Researcher: The target is a periplasmic heavy metal sensor from unclassified Candidatus Rokubacteria.

Target sequence: MRALIWVLLTGTSLLAGSAAAQTHGSSPAHGGAAPGHTAGHPQGHIEALRCEERFEEVVRQGLGFGMAFTADRNGYPGPTHVLELRERLRLTSEQEGRVRALVAAMHAESRPAGAALLEAEARLRALFETKRAAEESLQAQVAESERLRAGLRLVHLRYHLRTREILTEAQRAVYHAARWDASR

Starting binder: MTKEEVLEEVKKLYRKKAKEKGKSEEEVEKTIELLEAFAPLTTLEDLEELKKMAKEPNGVKYVKNFAESH

Computed backbone of the complex, before any changes:
Amino acid sequence: MRALIWVLLTGTSLLAGSAAAQTHGSSPAHGGAAPGHTAGHPQGHIEALRCEERFEEVVRQGLGFGMAFTADRNGYPGPTHVLELRERLRLTSEQEGRVRALVAAMHAESRPAGAALLEAEARLRALFETKRAAEESLQAQVAESERLRAGLRLVHLRYHLRTREILTEAQRAVYHAARWDASR
Amino acid sequence: MTKEEVLEEVKKLYRKKAKEKGKSEEEVEKTIELLEAFAPLTTLEDLEELKKMAKEPNGVKYVKNFAESH
Repeated sequence: MRALIWVLLTGTSLLAGSAAAQTHGSSPAHGGAAPGHTAGHPQGHIEALRCEERFEEVVRQGLGFGMAFTADRNGYPGPTHVLELRERLRLTSEQEGRVRALVAAMHAESRPAGAALLEAEARLRALFETKRAAEESLQAQVAESERLRAGLRLVHLRYHLRTREILTEAQRAVYHAARWDASR
Repeated sequence: MTKEEVLEEVKKLYRKKAKEKGKSEEEVEKTIELLEAFAPLTTLEDLEELKKMAKEPNGVKYVKNFAESH
């Protein structure tokens, strides 16, 4: 289900034939090829696997791609990007040390939160793969996955709040220009 | 518009503009993969804002920075 949902969410961006290829998804997974349903199927399947693998890799690394966009562009800098810009921001040694601590603390929270999310998603998938999905257990597992997803986003947003407090207004202006300004 | 539809428009705009700016196919596809990987974790409101920014002259920079924000 997660791979199929993921493909559908990104599959309109992948291949038009992917949905048609999935119409013969009852083909055996154990090597007996069913004739007539391998058209765009292998290509769409490969793309879905790549997206899922990329998502898991990014989450496992504790990266927050896109989750803190609204904070980053509105005066709440990201601690990792502050370090990348440390020379342009002219960070003092004290500021740099505090931001490095925030990066470490953020990763200490985001990596376990990401691992928990991936584990919950695997349990949700297993309910269907083992045909043990039932209304109550499904509701509980979906709620758990969504709670963990929200928690992961909150970790990244929290560290944008904390990073803002380390920088001066002038430094935040330089950060914003470096990240979002059209001319510079 | 749905989140999926907005994402497709952002990807189309990015591909066109990144190609015009001479970005390598490898760099372009890496950014597209990040956008696709994180679409479930972002909101329709954020993607609509990104679409508006992608239309600006510096849209290539904005899409890349969006995908790498953390």

Modeller: Every structure and binding outcome here is computed, not measured.

Researcher: Do F38S and H70D make this a weaker binder?

Modeller: No, it is predicted to be stronger, and becomes the reference. The pose shifts, and S38 in helix 2 still touches the target's F65. At the binder's tip, D70 keeps the histidine's backbone hydrogen bond to the target's H81 and adds bonds to G64, T80, H107 and H156. A carboxylate plausibly suits these polar partners, though either mutation could contribute.

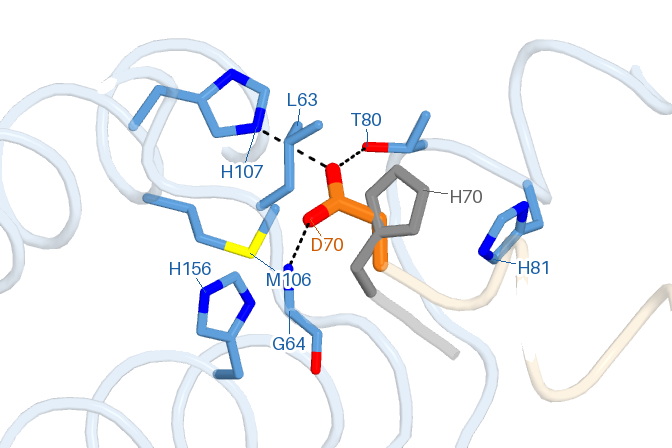
H70D near the target's G64, T80, H81 and H107, with the old side chain gray, the new one orange and target residues blue. In every panel, a dashed line is a polar contact in that particular model; the text follows the consensus of the predictions, so the two can differ.

Researcher: Is the variant with E33K and D70V stronger than the reference?

Modeller: No, weaker in the prediction. In helix 2, K33 replaces a salt bridge to the target's R54 with a like charge beside it. V70 touches the target's M106, but its side chain cannot hydrogen-bond. Both changes could hurt.

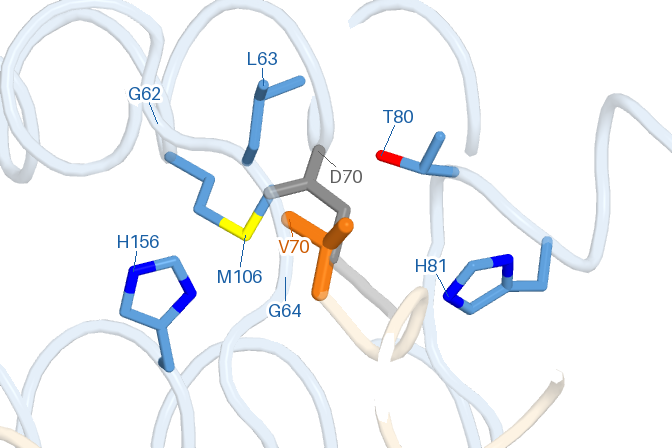
D70V among the target's L63, G64, H81 and M106.

Researcher: Would E4Y with D70Y hurt the binder's grip?

Modeller: No, modelled binding holds steady, and the reference stays. Y4 in helix 1 makes no lasting contact. Y70 loses the aspartate's bonds but lies against the target's G64, T80 and M106 in a shifted pose, so new packing may compensate.

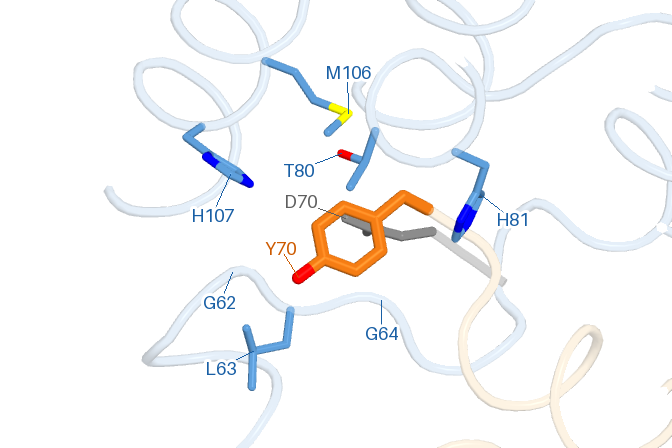
D70Y beside the target's G64, T80 and M106.

Researcher: What happens with P40D and D70F?

Modeller: Predicted binding deteriorates. D40 in helix 2 trades proline's backbone bond to the target's R149 for a salt bridge. F70 rests on the target's G64 and F65, keeping only the backbone bond to H81. That loss may outweigh the new charge pair.

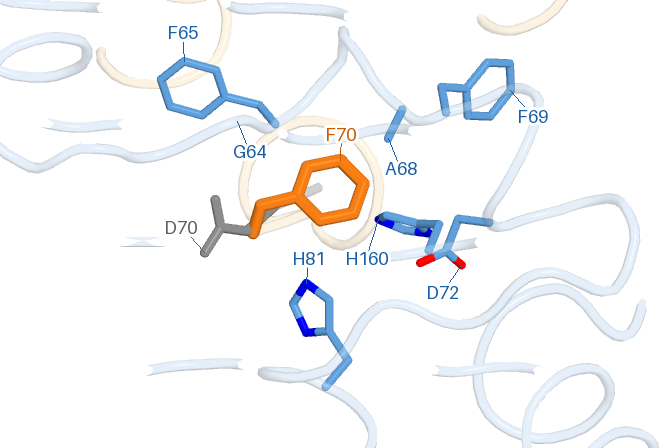
D70F near the target's G64, F65 and H81.

Researcher: Do S38F and P40L weaken it?

Modeller: Yes, according to the prediction. The restored F38 touches the target's F65 and G66. L40 still meets the target's F55 but loses the bond to R149, and the binder's D70 lets go of H107. The extra bulk may disturb the fit.

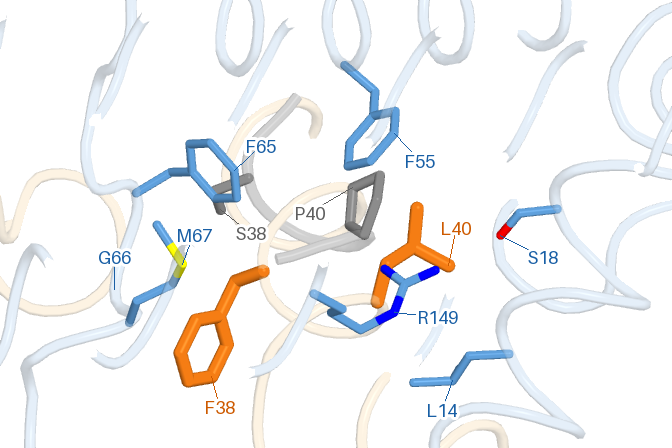
P40L and S38F with the target's F55, F65, G66 and R149.

Researcher: Do L41Y and A67D give a stronger binder?

Modeller: No, a far weaker one is predicted, with no reliable placement on the target. L41 in helix 2 had nestled against the target's F55, M67 and R149, while A67 in helix 4 grazed F65. Tyrosine may crowd this largely oily patch, or aspartate may put a charge where little water reaches.

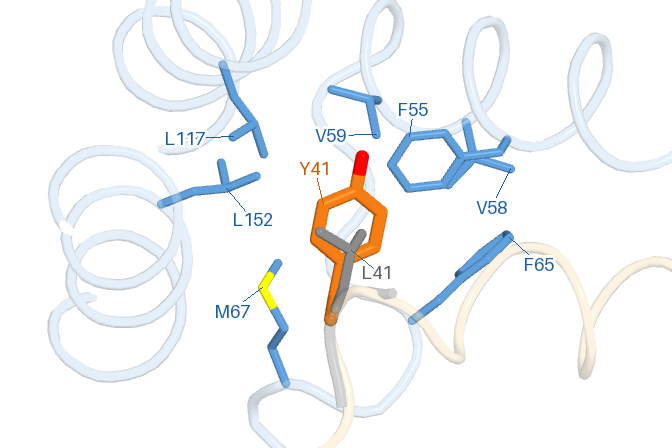
L41Y, laid onto the earlier design's pose, among the target's F55, F65 and M67.

Researcher: Would E4K with D46F loosen the grip?

Modeller: Yes, it is expected to. Position 4 remains marginal. D46 in helix 3 had touched the target's F69 and formed a salt bridge with R153, whereas F46 only brushes the target's T70. Losing those contacts is the likelier cause.

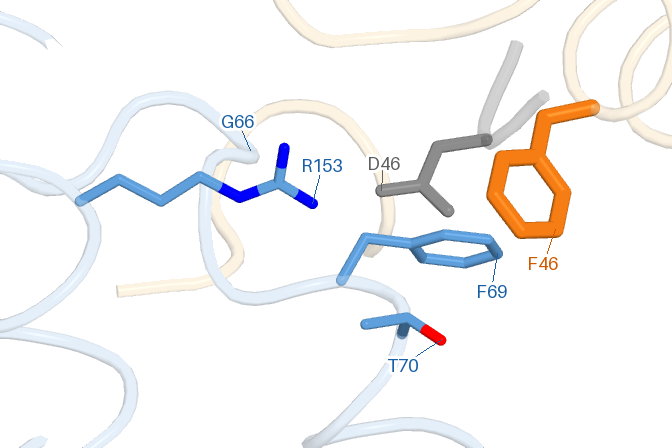
D46F near the target's F69, T70 and R153.

Researcher: What do K30E and A67V do?

Modeller: Predicted binding improves greatly, making this the reference. K30 in helix 2 had no lasting contact, but E30 forms a salt bridge with the target's R54, which the binder's L34 now touches too. V67, like the alanine, only skims the target's F65. Charge matching is the visible explanation, though valine may also help.

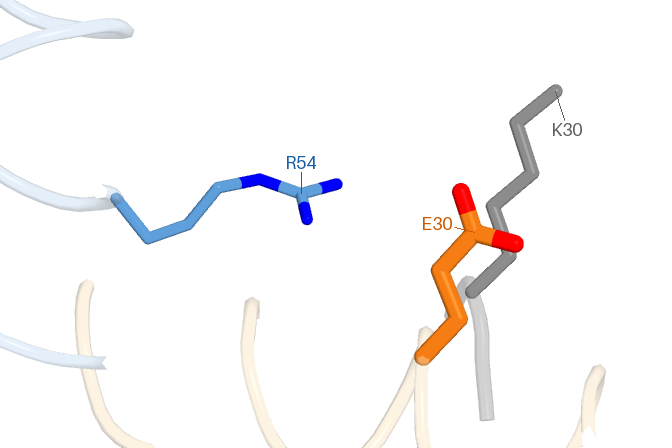
K30E beside the target's R54.

Researcher: Is the binder weaker with Y62F and S69T?

Modeller: It is computed to be stronger, and takes over as the reference. F62 in helix 4 loses tyrosine's hydrogen bonds to the target's backbone but stays against W180 and D181, suggesting the hydroxyl is dispensable. T69, in the final loop, gives up a bond to the target's G66, gains one to R179 and touches D72.

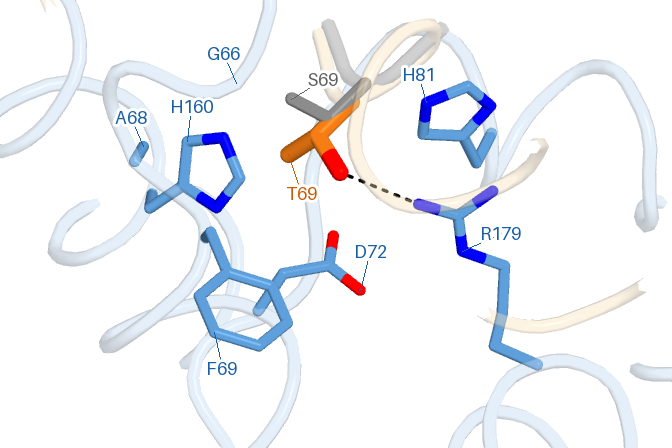
S69T near the target's G66, D72 and R179.

Researcher: Do F66H and E68A beat the reference?

Modeller: No, predicted binding is much weaker. Both helix 4 positions keep their contacts, 66 with the target's F69 and 68 through its backbone with H81. However, the binder's D70 loses its backbone bonds to T80. The more polar histidine may suit F69 poorly, but the contacts hardly explain so large a drop.

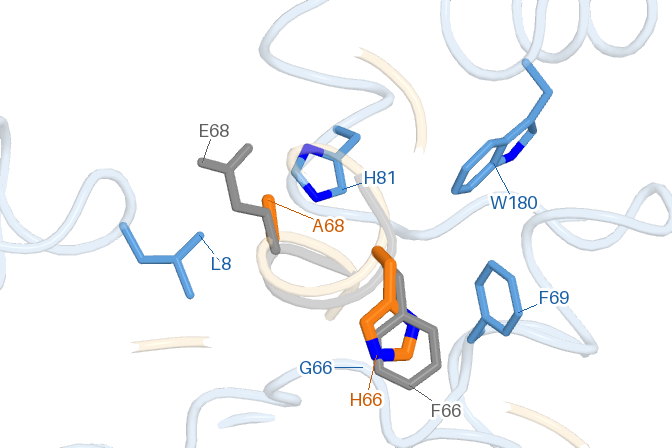
F66H and E68A with the target's F69, H81 and W180.

Researcher: Would E49M with D70S hurt?

Modeller: Yes, modelled binding weakens. M49 in helix 3 still lies against the target's F69 and R73, but cannot form the salt bridge with R73. S70 loses the side-chain bonds to the target's T80 and H107. Each removes a negative charge that had polar partners.

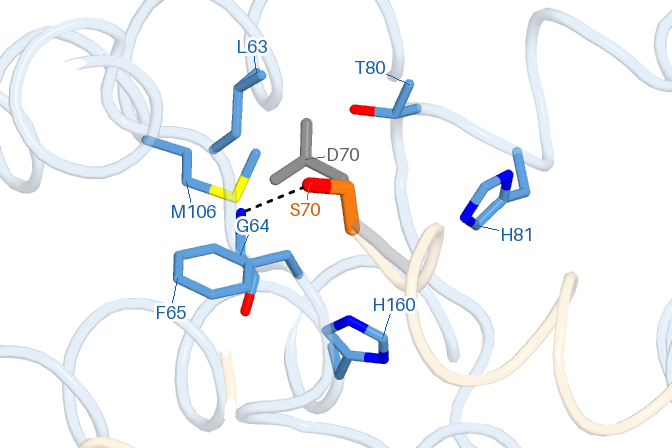
D70S near the target's G64, T80 and H81.

Researcher: How does binding respond to A39I and N58D?

Modeller: It is predicted to stay level, so the reference stands. Position 39 in helix 2 has no stable target contact either way. D58, in the loop before helix 4, moves its hydrogen bonding from the target's A182 to S183, apparently an even trade.

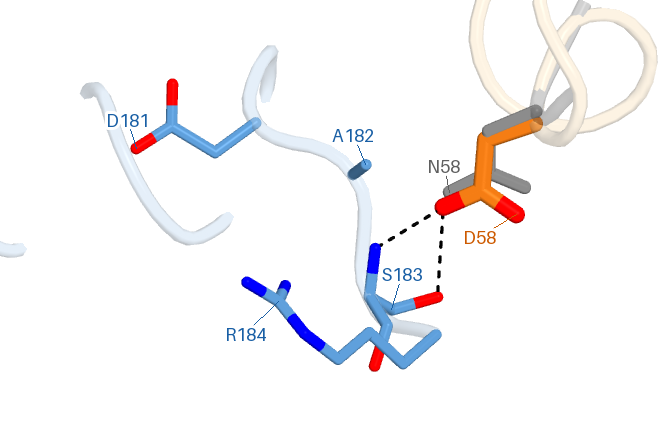
N58D beside the target's A182 and S183.

Researcher: Do S38V and D70H make it weaker?

Modeller: Yes, far weaker in the model. V38 keeps serine's contact with the target's F65, but H70 loses the bonds to G64, T80 and H107. The pose shifts, and the binder's E30 parts from R54. This fits the first step, although again the two positions change together.

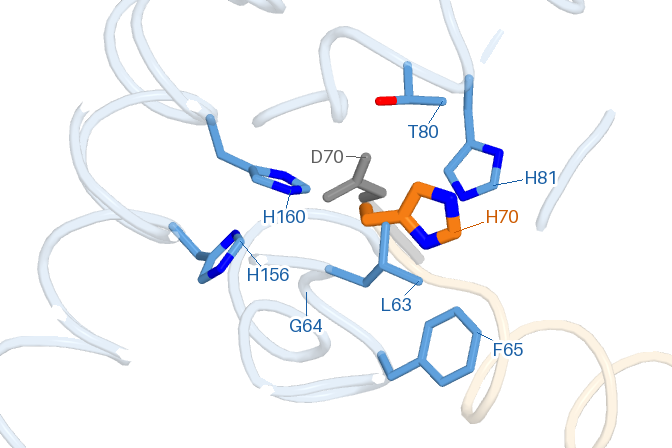
D70H among the target's G64, F65, T80 and H81.

Researcher: Is it stronger with E4N and N65E?

Modeller: No, it is expected to be weaker. N4 loses faint target contacts. E65 in helix 4 gains a salt bridge with the target's R179, but lacks asparagine's side-chain bond to that residue's backbone. The pose also moves, separating the binder's E30 from R54, which may cancel any gain.

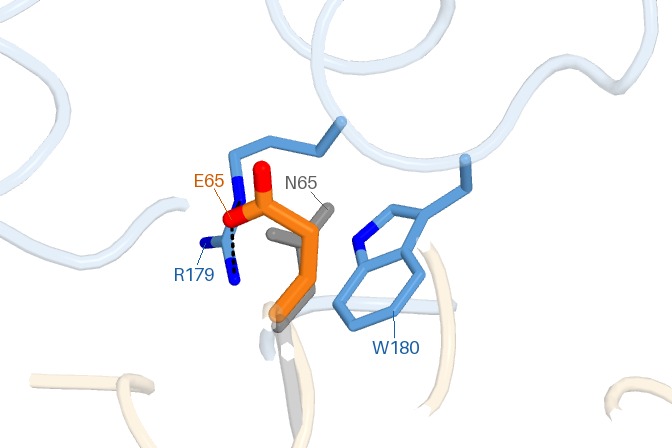
N65E against the target's R179 and W180.

Researcher: Would E8L and E68Y harm binding?

Modeller: Yes, the prediction is weaker. Position 8 in helix 1 makes no lasting contact before or after, and Y68 keeps the backbone bond to the target's H81. The binder's P40 slips off the target's L9, but the cause is unclear.

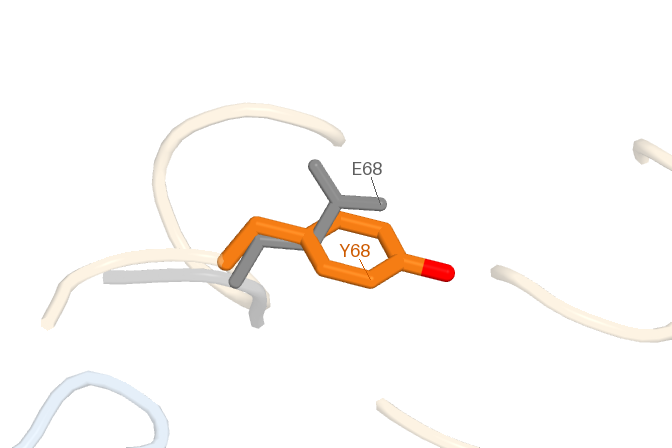
E68Y, with no target residue close enough to draw.

Researcher: What about E4S with E36Q?

Modeller: Computed binding stays about the same, and the reference is kept. S4 drops the glutamate's glancing contacts. Q36 in helix 2 settles against the target's T10 and C51, where E36 had only brushed W6 and C51. Neither charge seems essential.

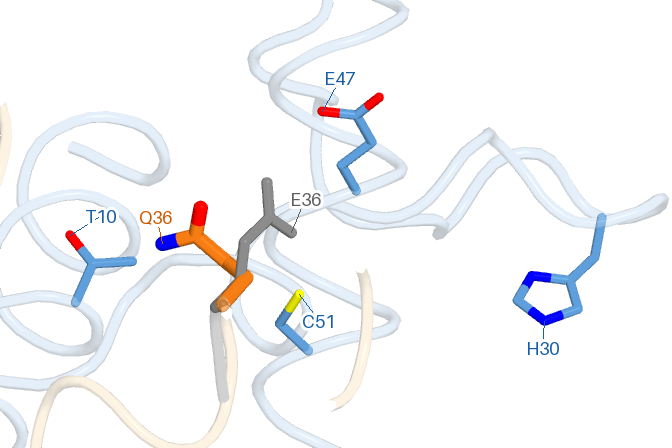
E36Q near the target's T10 and C51.

Researcher: Do R15Q and E68Y weaken the binder?

Modeller: Yes, predicted binding falls. Position 15 in helix 1 has no regular target contact, and Y68 again holds the target's H81 through its backbone. Every variant replacing E68 fares worse, hinting that the glutamate matters in a way the contacts don't show.

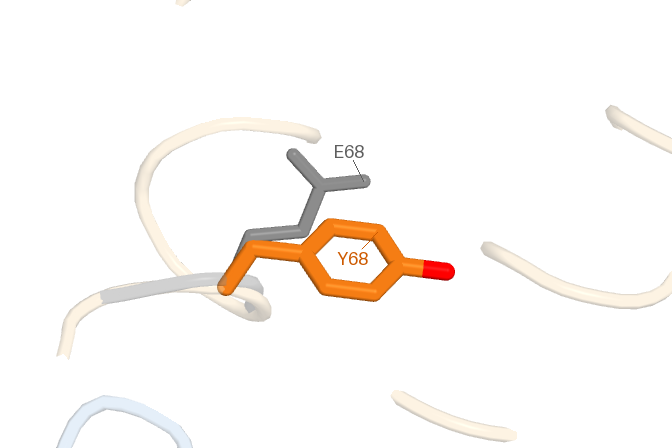
E68Y, shown without target residues because none is near enough.

Researcher: Do E30P and F62M improve on the reference?

Modeller: No, the modelled grip is weaker. P30 loses the salt bridge to the target's R54 and may strain helix 2. M62 spreads along the target's R179 to A182, but the pose shifts, pulling the binder's L41 from the target's F55 and its E49 from F69.

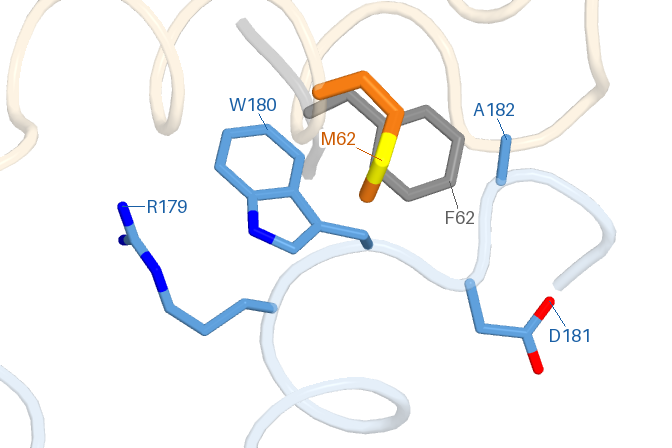
F62M along the target's R179, W180, D181 and A182.

Researcher: Which design is best overall?

Modeller: The one carrying K30E, F38S, Y62F, A67V, S69T and H70D. It is predicted to bind far better than the start, with a confidently modelled interface.

Final binder: MTKEEVLEEVKKLYRKKAKEKGKSEEEVEETIELLEASAPLTTLEDLEELKKMAKEPNGVKFVKNFVETD

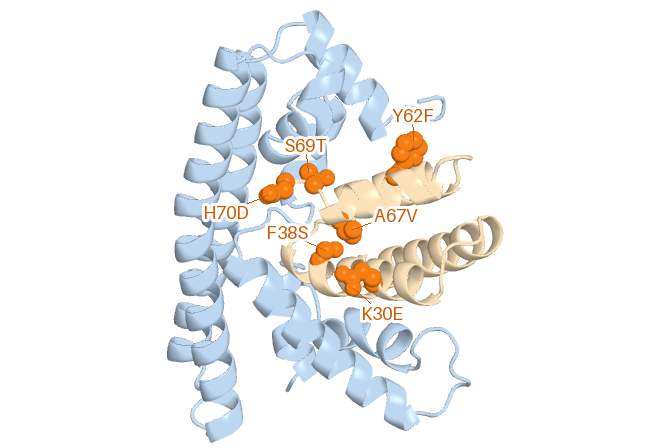
The final complex, with the target pale blue, the binder pale orange and the side chains that differ from the start as orange spheres.

Researcher: What does this target want from a binder?

Modeller: The predictions favor acidic side chains facing its arginines: binder E30 at R54, E33 at R50 and E49 at R73, with D46 retained nearby. They favor nonpolar groups on its oily surfaces: binder L34, A37, P40 and L41 around the target's F55 and F65, M53 and F66 on its F69, and F62 on its W180. A small serine suits binder position 38.

At the binder's tail, they favor N65 and T69 bonding to the target's R179, glutamate at 68, and aspartate at 70 reaching G64, T80 and H107. Only the variant with tyrosine at 70 matches the aspartate.

They argue against a positive charge beside the target's R54, removing paired acids, or adding a salt bridge at the expense of other contacts. The largest predicted losses come from L41Y with A67D, F66H with E68A, and S38V with D70H. Since the mutations come in pairs, each single-position preference remains an inference.